The starting design is a 122-residue nanobody that rests its CDR2 and CDR3 loops against strands and neighbouring loops of its target, a DUF1579 domain-containing protein from Flavobacteriales.

Target: MIKTKTYLVLFLMPLLVWSQDNKLDGFDNLVDKTWIAKGEWSNGYEFKQEVSYNYDLNKMIVVAKSKGFTNEAQTEYGSRNHGIRKYDAEKDTIEFWEFDVFGGVTQGTVEFKDMGIFYHCKYGKAMVSDCWEYVDDRTYKFTLGSYKDGQWKAVYLQAEFKLKEE

Starting nanobody: QVQLQESGGGLVQAGGSLRLSCAASGNIRSIKSMGWYRQAPGKERELVAGISFDGYIDYADSVKGRFTISRDNAKNTVYLQMNSLKPEDTAVYYCAVSKAPFFDAEGTEYYWGQGTQVTVSS

Backbone model:
């Protein structure tokens, strides 16, 4: 008489590959690409930037290099900022540094919030922030302003960063 | 550590003009914005105009079209050209500078000048 074989159907869950530290993965759509924006400051001066993002050091940092106007008269255009974003595990924060062509450094924290990548800088009690808000894979809305309690208290510049075509 | 030298105040008739200057010296490498506040008797100090070294300019609504802020980077000097002056422009005008890149950000800390009197007569 026929032997009934019991088939054990195992759901083979794929083994979770030990994931890379992805605390910086909010930058994933920006990296290995160049982004271009144009706009105006309130004095009528042109705002113009190109920004290239890359992972470095086994994704331990994101490097952002920008081109823009390198003098106040806006007669020279070239390398303007070299930026670094790094997760600090002891503070559980993403920190950033922007070294500029004028010999300055801007430092603060990165916050991934809603659809945006926020850069927050404190100056005493004041906070000045910019945000790259995801619109689609080819477009970010850029806002620069005074930011407090989750709200823009003033907006100083708005522009769109568009993916640079090859 | 920051020293501010203001000049250009005085007495003028209504409809007249004045030009204020403020030169910054000392430990100024971290300064990112400059501007002007004013204070009339019995009133709070109020923003008049601010200029960011990144190119942002802001004016109080009451002075738009009449006042012009400008900057000479080589001299670390900010200017306020005041045209079509009115008696309500009478105040002590204070030069201020900040490490914040935008002059009107809430909670901004300022280095203040001593102030210069502007008096506009009828």
């Amino acid at each position: 008489m026929i032997k009934t074989k019991t088939y054990l159907v195992l759901f083979l869950m794929p083994l979770l590959v030990w994931s890379q530290d992805n605390k910086l993965d909010g930058f994933d759509n920006l990296v290995d690409k160049t982004w271009i924006a144009k706009g105006e400051w309130s004095n009528g001066y042109e705002f113009k930037q190109e920004v290239s993002y890359n992972y470095d050091l086994n994704k331990m940092i994101v490097v952002a290099k920008s081109k823009g106007f390198t003098n106040e008269a806006q007669t020279e255009y070239g390398s303007r900022n070299h930026g670094i974003r790094k997760y600090d595990a002891e503070k559980d924060t993403i920190e950033f540094w922007e070294f500029d062509v004028f010999g300055g450094v801007t430092q603060g924290t990165v916050e991934f919030k809603d659809m945006g990548i926020f850069y927050h800088c404190k100056y005493g009690k004041a906070m000045v922030s910019d945000c790259w808000e995801y619109v689609d894979d080819r477009t970010y809305k850029f806002t620069l302003g005074s930011y407090k309690d989750g709200q823009w208290k003033a907006v100083y510049l708005q522009a769109e960063f568009k993916l640079k075509e090859e | 550590q920051v020293q501010l030298q203001e000049s250009g105040g005085g007495l003028v008739q209504a409809g007249g003009s004045l030009r204020l200057s403020c030169a910054a010296s000392g430990n100024i490498r971290s300064i990112k914005s400059m501007g002007w506040y004013r204070q009339a008797p019995g009133k709070e100090r109020e923003l008049v105009a601010g200029i960011s070294f990144d190119g942002y300019i802001d004016y109080a609504d009451s002075v738009k079209g009449r006042f012009t802020i400008s900057r000479d980077n080589a001299k670390n000097t900010v200017y306020l050209q005041m045209n079509s002056l009115k008696p309500e422009d009478t105040a002590v005008y204070y030069c201020a500078v900040s490490k914040a890149p935008f002059f009107d950000a809430e909670g901004t800390e300022y280095y203040w000048g001593q102030g210069t009197q502007v008096t506009v007569s009828s």

Numbering runs sequentially along each chain, not by an antibody scheme. Nothing here is measured: structures and binding effects alike are computed.

In CDR2, D54 forms a salt bridge with target R80, and Y56 lies against target W41 and Y156. In CDR3, A100 and P101 meet target Y123, F102 nestles among hydrophobic side chains, and E106 pairs with target K148. Each mutant is compared with the parent, the best design so far.

Q: Should we prioritize P101K with T108R?

A: No, predicted binding falls. In CDR3, P101 sits against target Y123 and V128, while T108 grazes target A126. The mutant has no reliable pose, but lysine plausibly suits that hydrophobic patch less than rigid proline does.

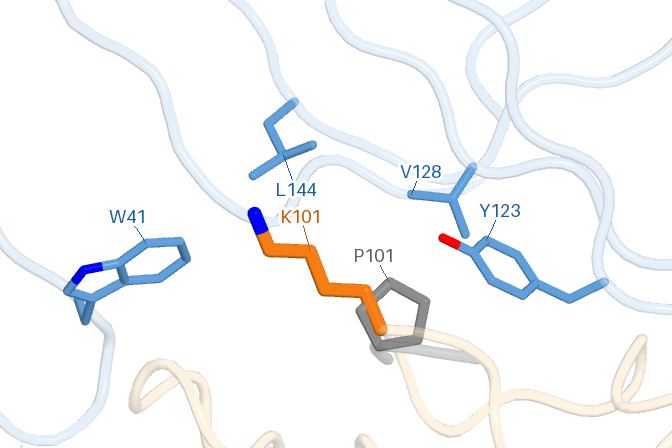
P101K overlaid on the parent's pose, with the old side chain gray, the new one orange, and target W41, Y123, V128 and L144 blue. These views use one predicted model apiece and draw its polar contacts as dashes; the text counts only contacts that most of the models share.

Q: What are I57P and A100D likely to do to binding?

A: Diminish it, by prediction. I57 in CDR2 only brushes target N43, and A100 leans on target Y123. The mutant cannot be placed confidently; proline may distort the backbone, or aspartate may lose water beside the aromatic ring.

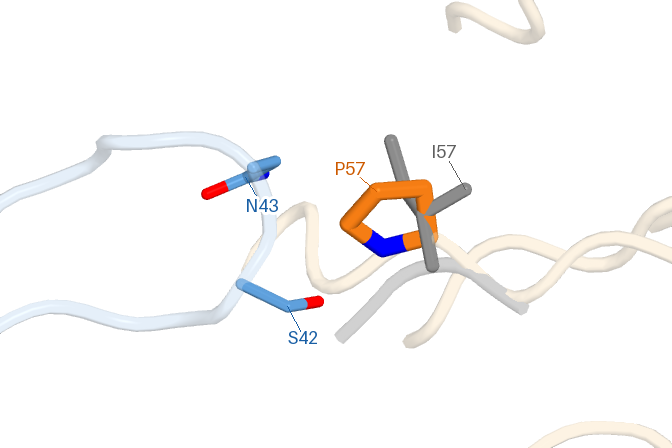
I57P with target S42 and N43.

Q: Is it true that A100Y with F102V leaves binding unaffected?

A: No, computed binding drops. Binder F102 reaches target W41, V128, L144 and Y156, probably too wide a span for valine. Tyrosine might also crowd target Y123, though the new geometry is uncertain.

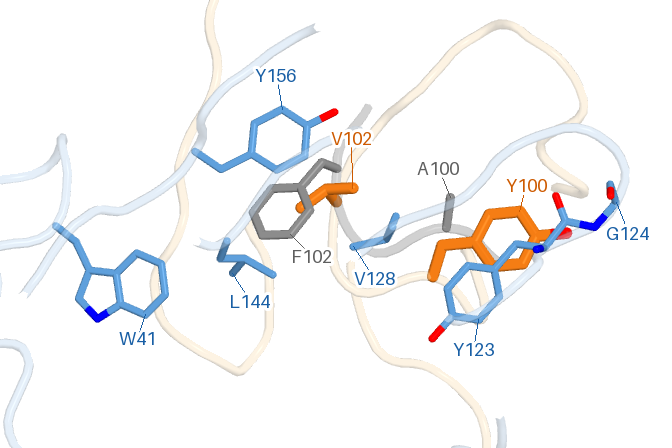
A100Y and F102V with target W41, Y123, V128, L144 and Y156.

Q: Is G55L with E109Y positive, negative or null for affinity?

A: Negative, the prediction says. The parent's G55 makes a backbone hydrogen bond to target N43, and E109 in CDR3 touches target G124. No dependable pose emerges to show which substitution hurts.

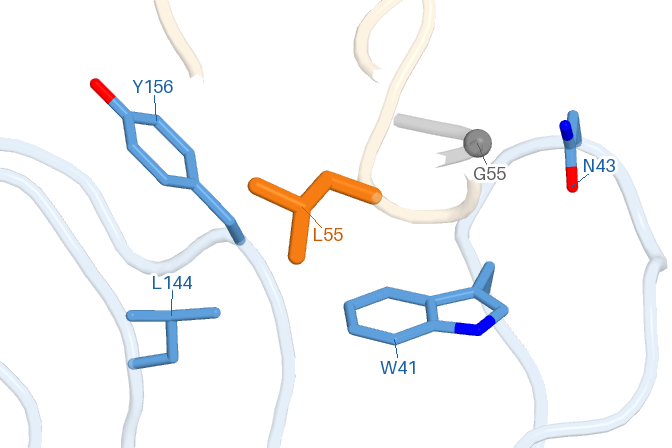
G55L with target W41, N43, L144 and Y156.

Q: How do D54S and A100F change engagement with the target?

A: They weaken modelled engagement. Serine cannot keep D54's salt bridge to target R80, and phenylalanine adds bulk where A100 meets target Y123. With the pose unresolved, either could matter.

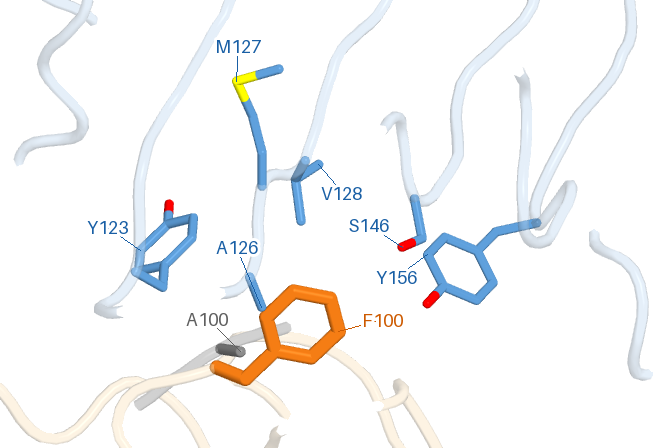
A100F with target Y123, A126 and V128.

Q: After D54S and G107I, does the binder attach better?

A: No, it is predicted to attach about as before, so the parent stays. S54 still touches target W41 but loses the hydrogen bond there and the bridge to target R80. In CDR3, I107 trades a backbone hydrogen bond with target A126 for packing against target Y123. The pose shifts, and binder F102 leaves target W41. Gains and losses may cancel.

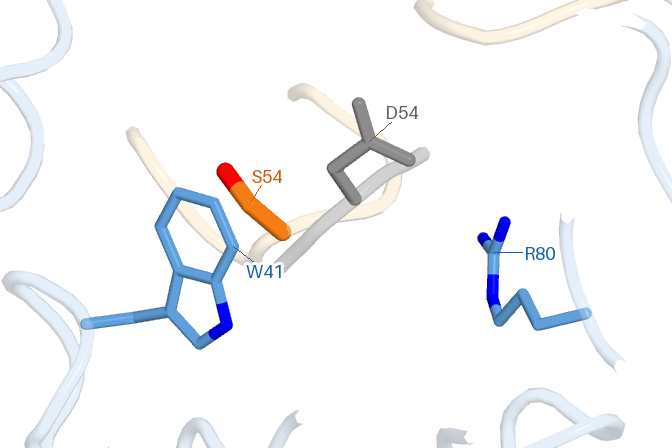
D54S with target W41 and R80.

Q: Does K99I with A105H deserve priority?

A: Yes, predicted binding rises greatly, and this mutant becomes the parent. Both CDR3 positions previously only skim the target. Now I99 lies against target Y123, while H105 contacts target M127, V128, S146 and Y156, hydrogen bonding to that tyrosine and to the methionine's backbone.

Isoleucine offers a nonpolar surface to an aromatic ring, and histidine combines a flat face with polar nitrogens. Together they apparently outweigh losing D104's hydrogen bond to target Y156 and E109's contact with target G124.

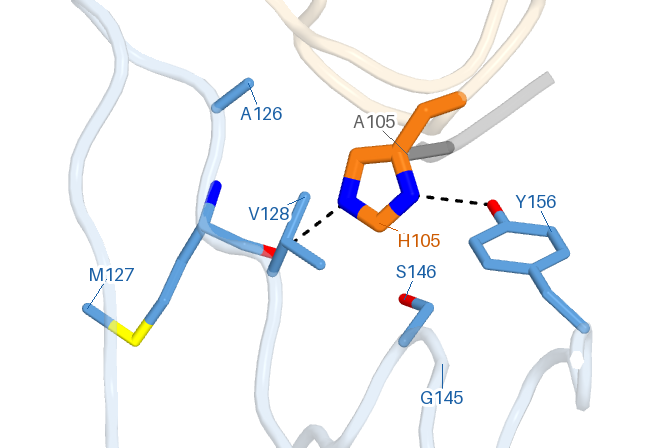
A105H with target M127, V128, S146 and Y156.

Q: What should we expect from A100F with F102V?

A: Much weaker predicted binding, with no trustworthy pose. Again a ring replaces the alanine beside target Y123 while another is withdrawn from the patch around target V128 and L144. The added ring seemingly cannot stand in for the missing one.

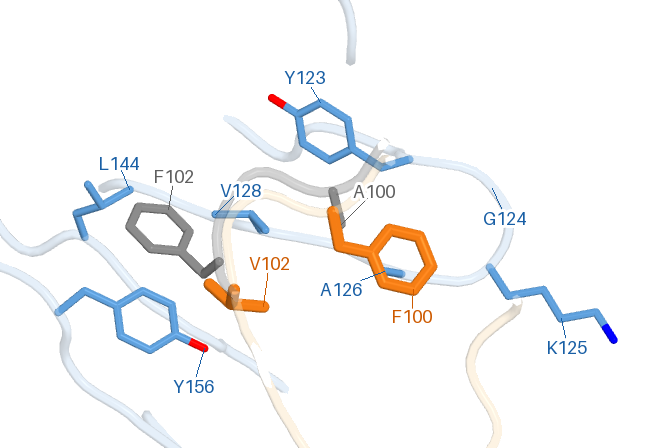
A100F and F102V overlaid on the parent's pose, with target Y123, V128, L144 and Y156.

Q: Would D54E with G55I leave binding untouched?

A: No, computed binding rises sharply, and both substitutions join the parent. Beforehand, D54 rests on target W41, and G55 scarcely reaches target W41 and N43. Now I55 covers that tryptophan, while E54 makes backbone hydrogen bonds with target E72 and R80 and meets the target's own F102. Binder Y56 moves from target Y156 to target N43 and Y45.

This reseating of CDR2 probably pays for bringing E54 near the like charge of target E72, though neither substitution is tested alone.

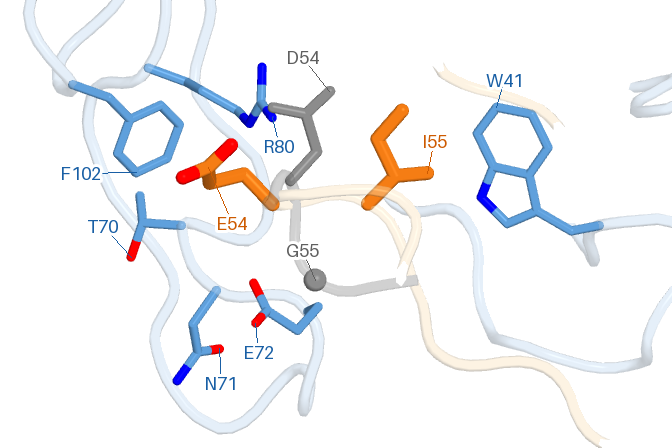
D54E and G55I, the old binder overlaid on the new pose, with target W41, E72, R80 and F102.

Q: How does Y56N with I99E rate for affinity?

A: Strongly negative, as modelled. N56 keeps target W41 and hydrogen bonds to target N43 but loses target Y45, and E99 hardly reaches target Y123. Binder I55 also slips off target W41. Lost nonpolar packing likely costs more than E54's new salt bridge with target R80 returns.

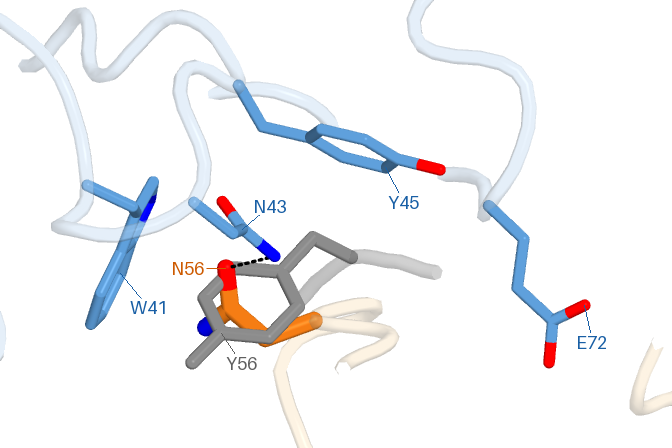
Y56N with target W41, N43, Y45 and E72.

Q: How do I51V and I99V alter engagement?

A: Predicted engagement is about unchanged, and the parent stays. V51 in CDR2 still meets target E72, and V99 still meets target Y123. Slightly smaller branched side chains seem sufficient here.

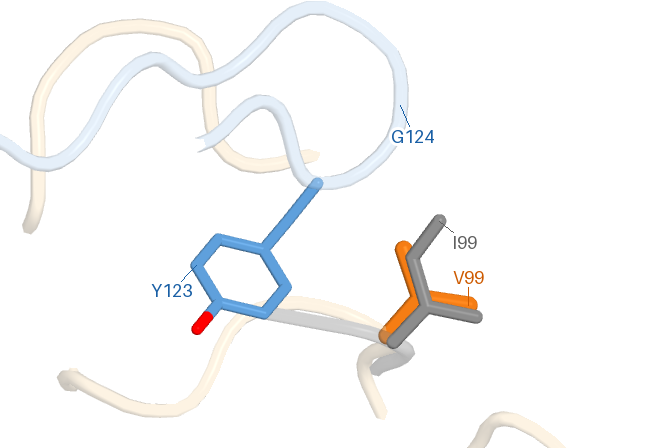
I99V with target Y123 and G124.

Q: Does the binder hold on better with I57L and T108I?

A: No, it is expected to hold far less well. The backbone hydrogen bond at binder position 57 moves from target Y45 to target N43, although leucine touches target Y45 and E72. I108, like threonine, only grazes target A126. These modest changes do not explain so large a loss.

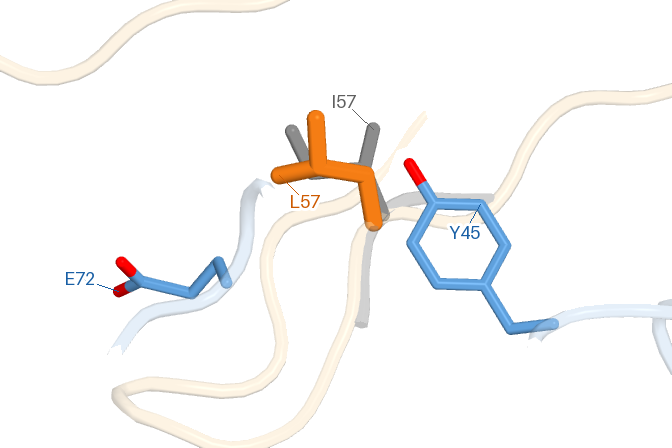
I57L with target Y45 and E72.

Q: Should we put D58K with H105W forward?

A: No, predicted binding falls steeply. In CDR2, K58 loses aspartate's contact with target N43. W105 keeps the bond to target M127's backbone but not the one to target Y156, and E106's bridge to target K148 disappears. Tryptophan may be too large, though the charge reversal could also contribute.

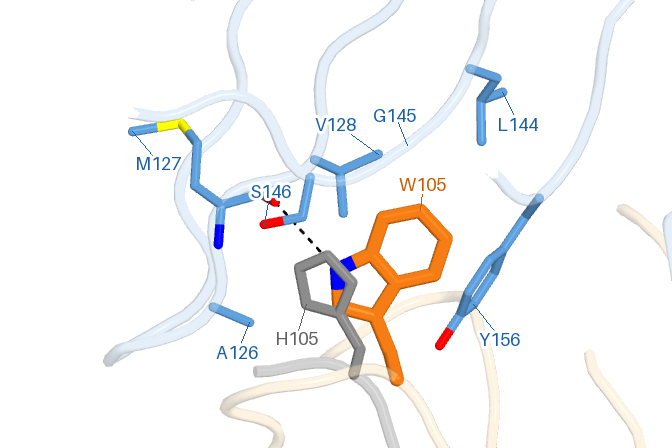
H105W with target M127, V128, G145, S146 and Y156.

Q: What are E106I and G107W likely to do?

A: Greatly diminish predicted binding. Isoleucine cannot pair with target K148 as E106 does, and tryptophan replaces a flexible glycine near target K125 and A126. Lost charge and crowding are plausible causes, but no reliable pose confirms them.

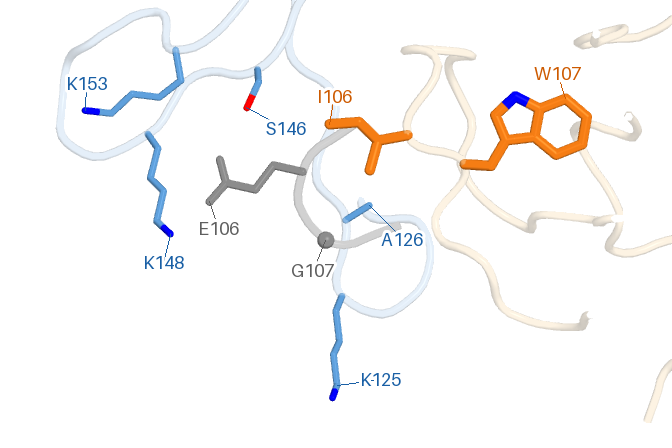
E106I and G107W overlaid on the parent's pose, with target K125, A126 and K148.

Q: Is binding indifferent to Y56L with G107S?

A: No, computed binding drops heavily, and the pose becomes uncertain. Leucine may fail to span target W41, N43 and Y45 as binder Y56 does, or serine may restrict the CDR3 backbone.

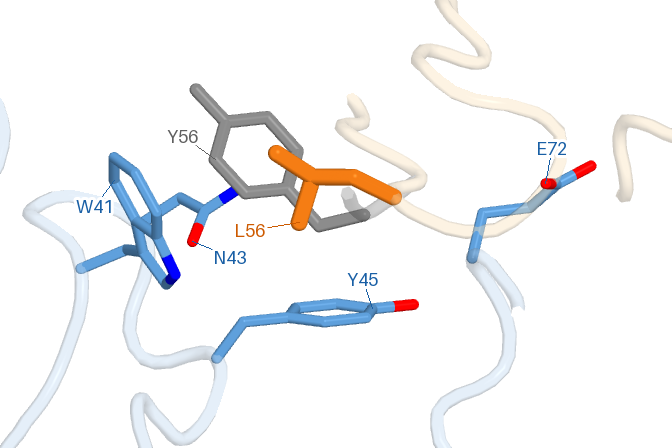
Y56L overlaid on the parent's pose, with target W41, N43 and Y45.

Q: Is K32M with I99V positive, negative or null?

A: Strongly negative for predicted affinity. M32 in CDR1 loses lysine's faint touch on target Y123, which V99 still contacts. Meanwhile E54 loses its hold on target E72 and F102, and I55 leaves target W41. Since I99V is tolerated alongside I51V, K32M is the likelier cause, perhaps acting indirectly through CDR2.

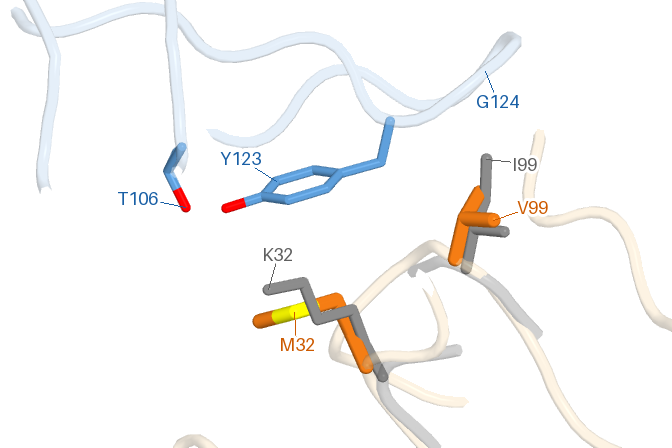
K32M and I99V with target T106, Y123 and G124.

The best design carries D54E, G55I, K99I and A105H. Its interface is confidently modelled, and it is predicted to bind far better than the start.

Final nanobody: QVQLQESGGGLVQAGGSLRLSCAASGNIRSIKSMGWYRQAPGKERELVAGISFEIYIDYADSVKGRFTISRDNAKNTVYLQMNSLKPEDTAVYYCAVSIAPFFDHEGTEYYWGQGTQVTVSS

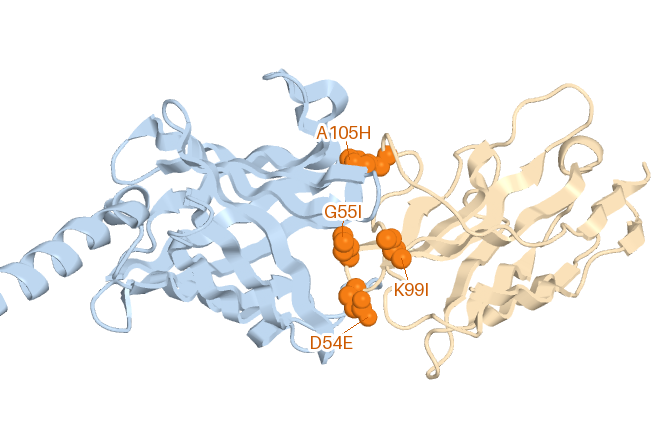
The whole final complex, target pale blue and binder pale orange, with side chains that differ from the start as orange spheres.

In CDR3, the predictions favor a branched hydrophobic residue at 99 and compact A100 and P101 against target Y123, aromatic F102 in the hydrophobic patch, histidine at 105 linking target M127 and Y156, and an acid at 106 facing target K148. In CDR2, they favor E54 beside target R80, nonpolar I55 and aromatic Y56 over target W41, and I57 with its backbone bond to target Y45.

Because the substitutions come in pairs, individual roles remain inferences. Still, the predictions argue against removing the binder's rings at 56 or 102, enlarging 100 or going beyond histidine's size at 105, placing charge at 99 to 101, or assuming that a lightly contacting residue such as K32 is free to change.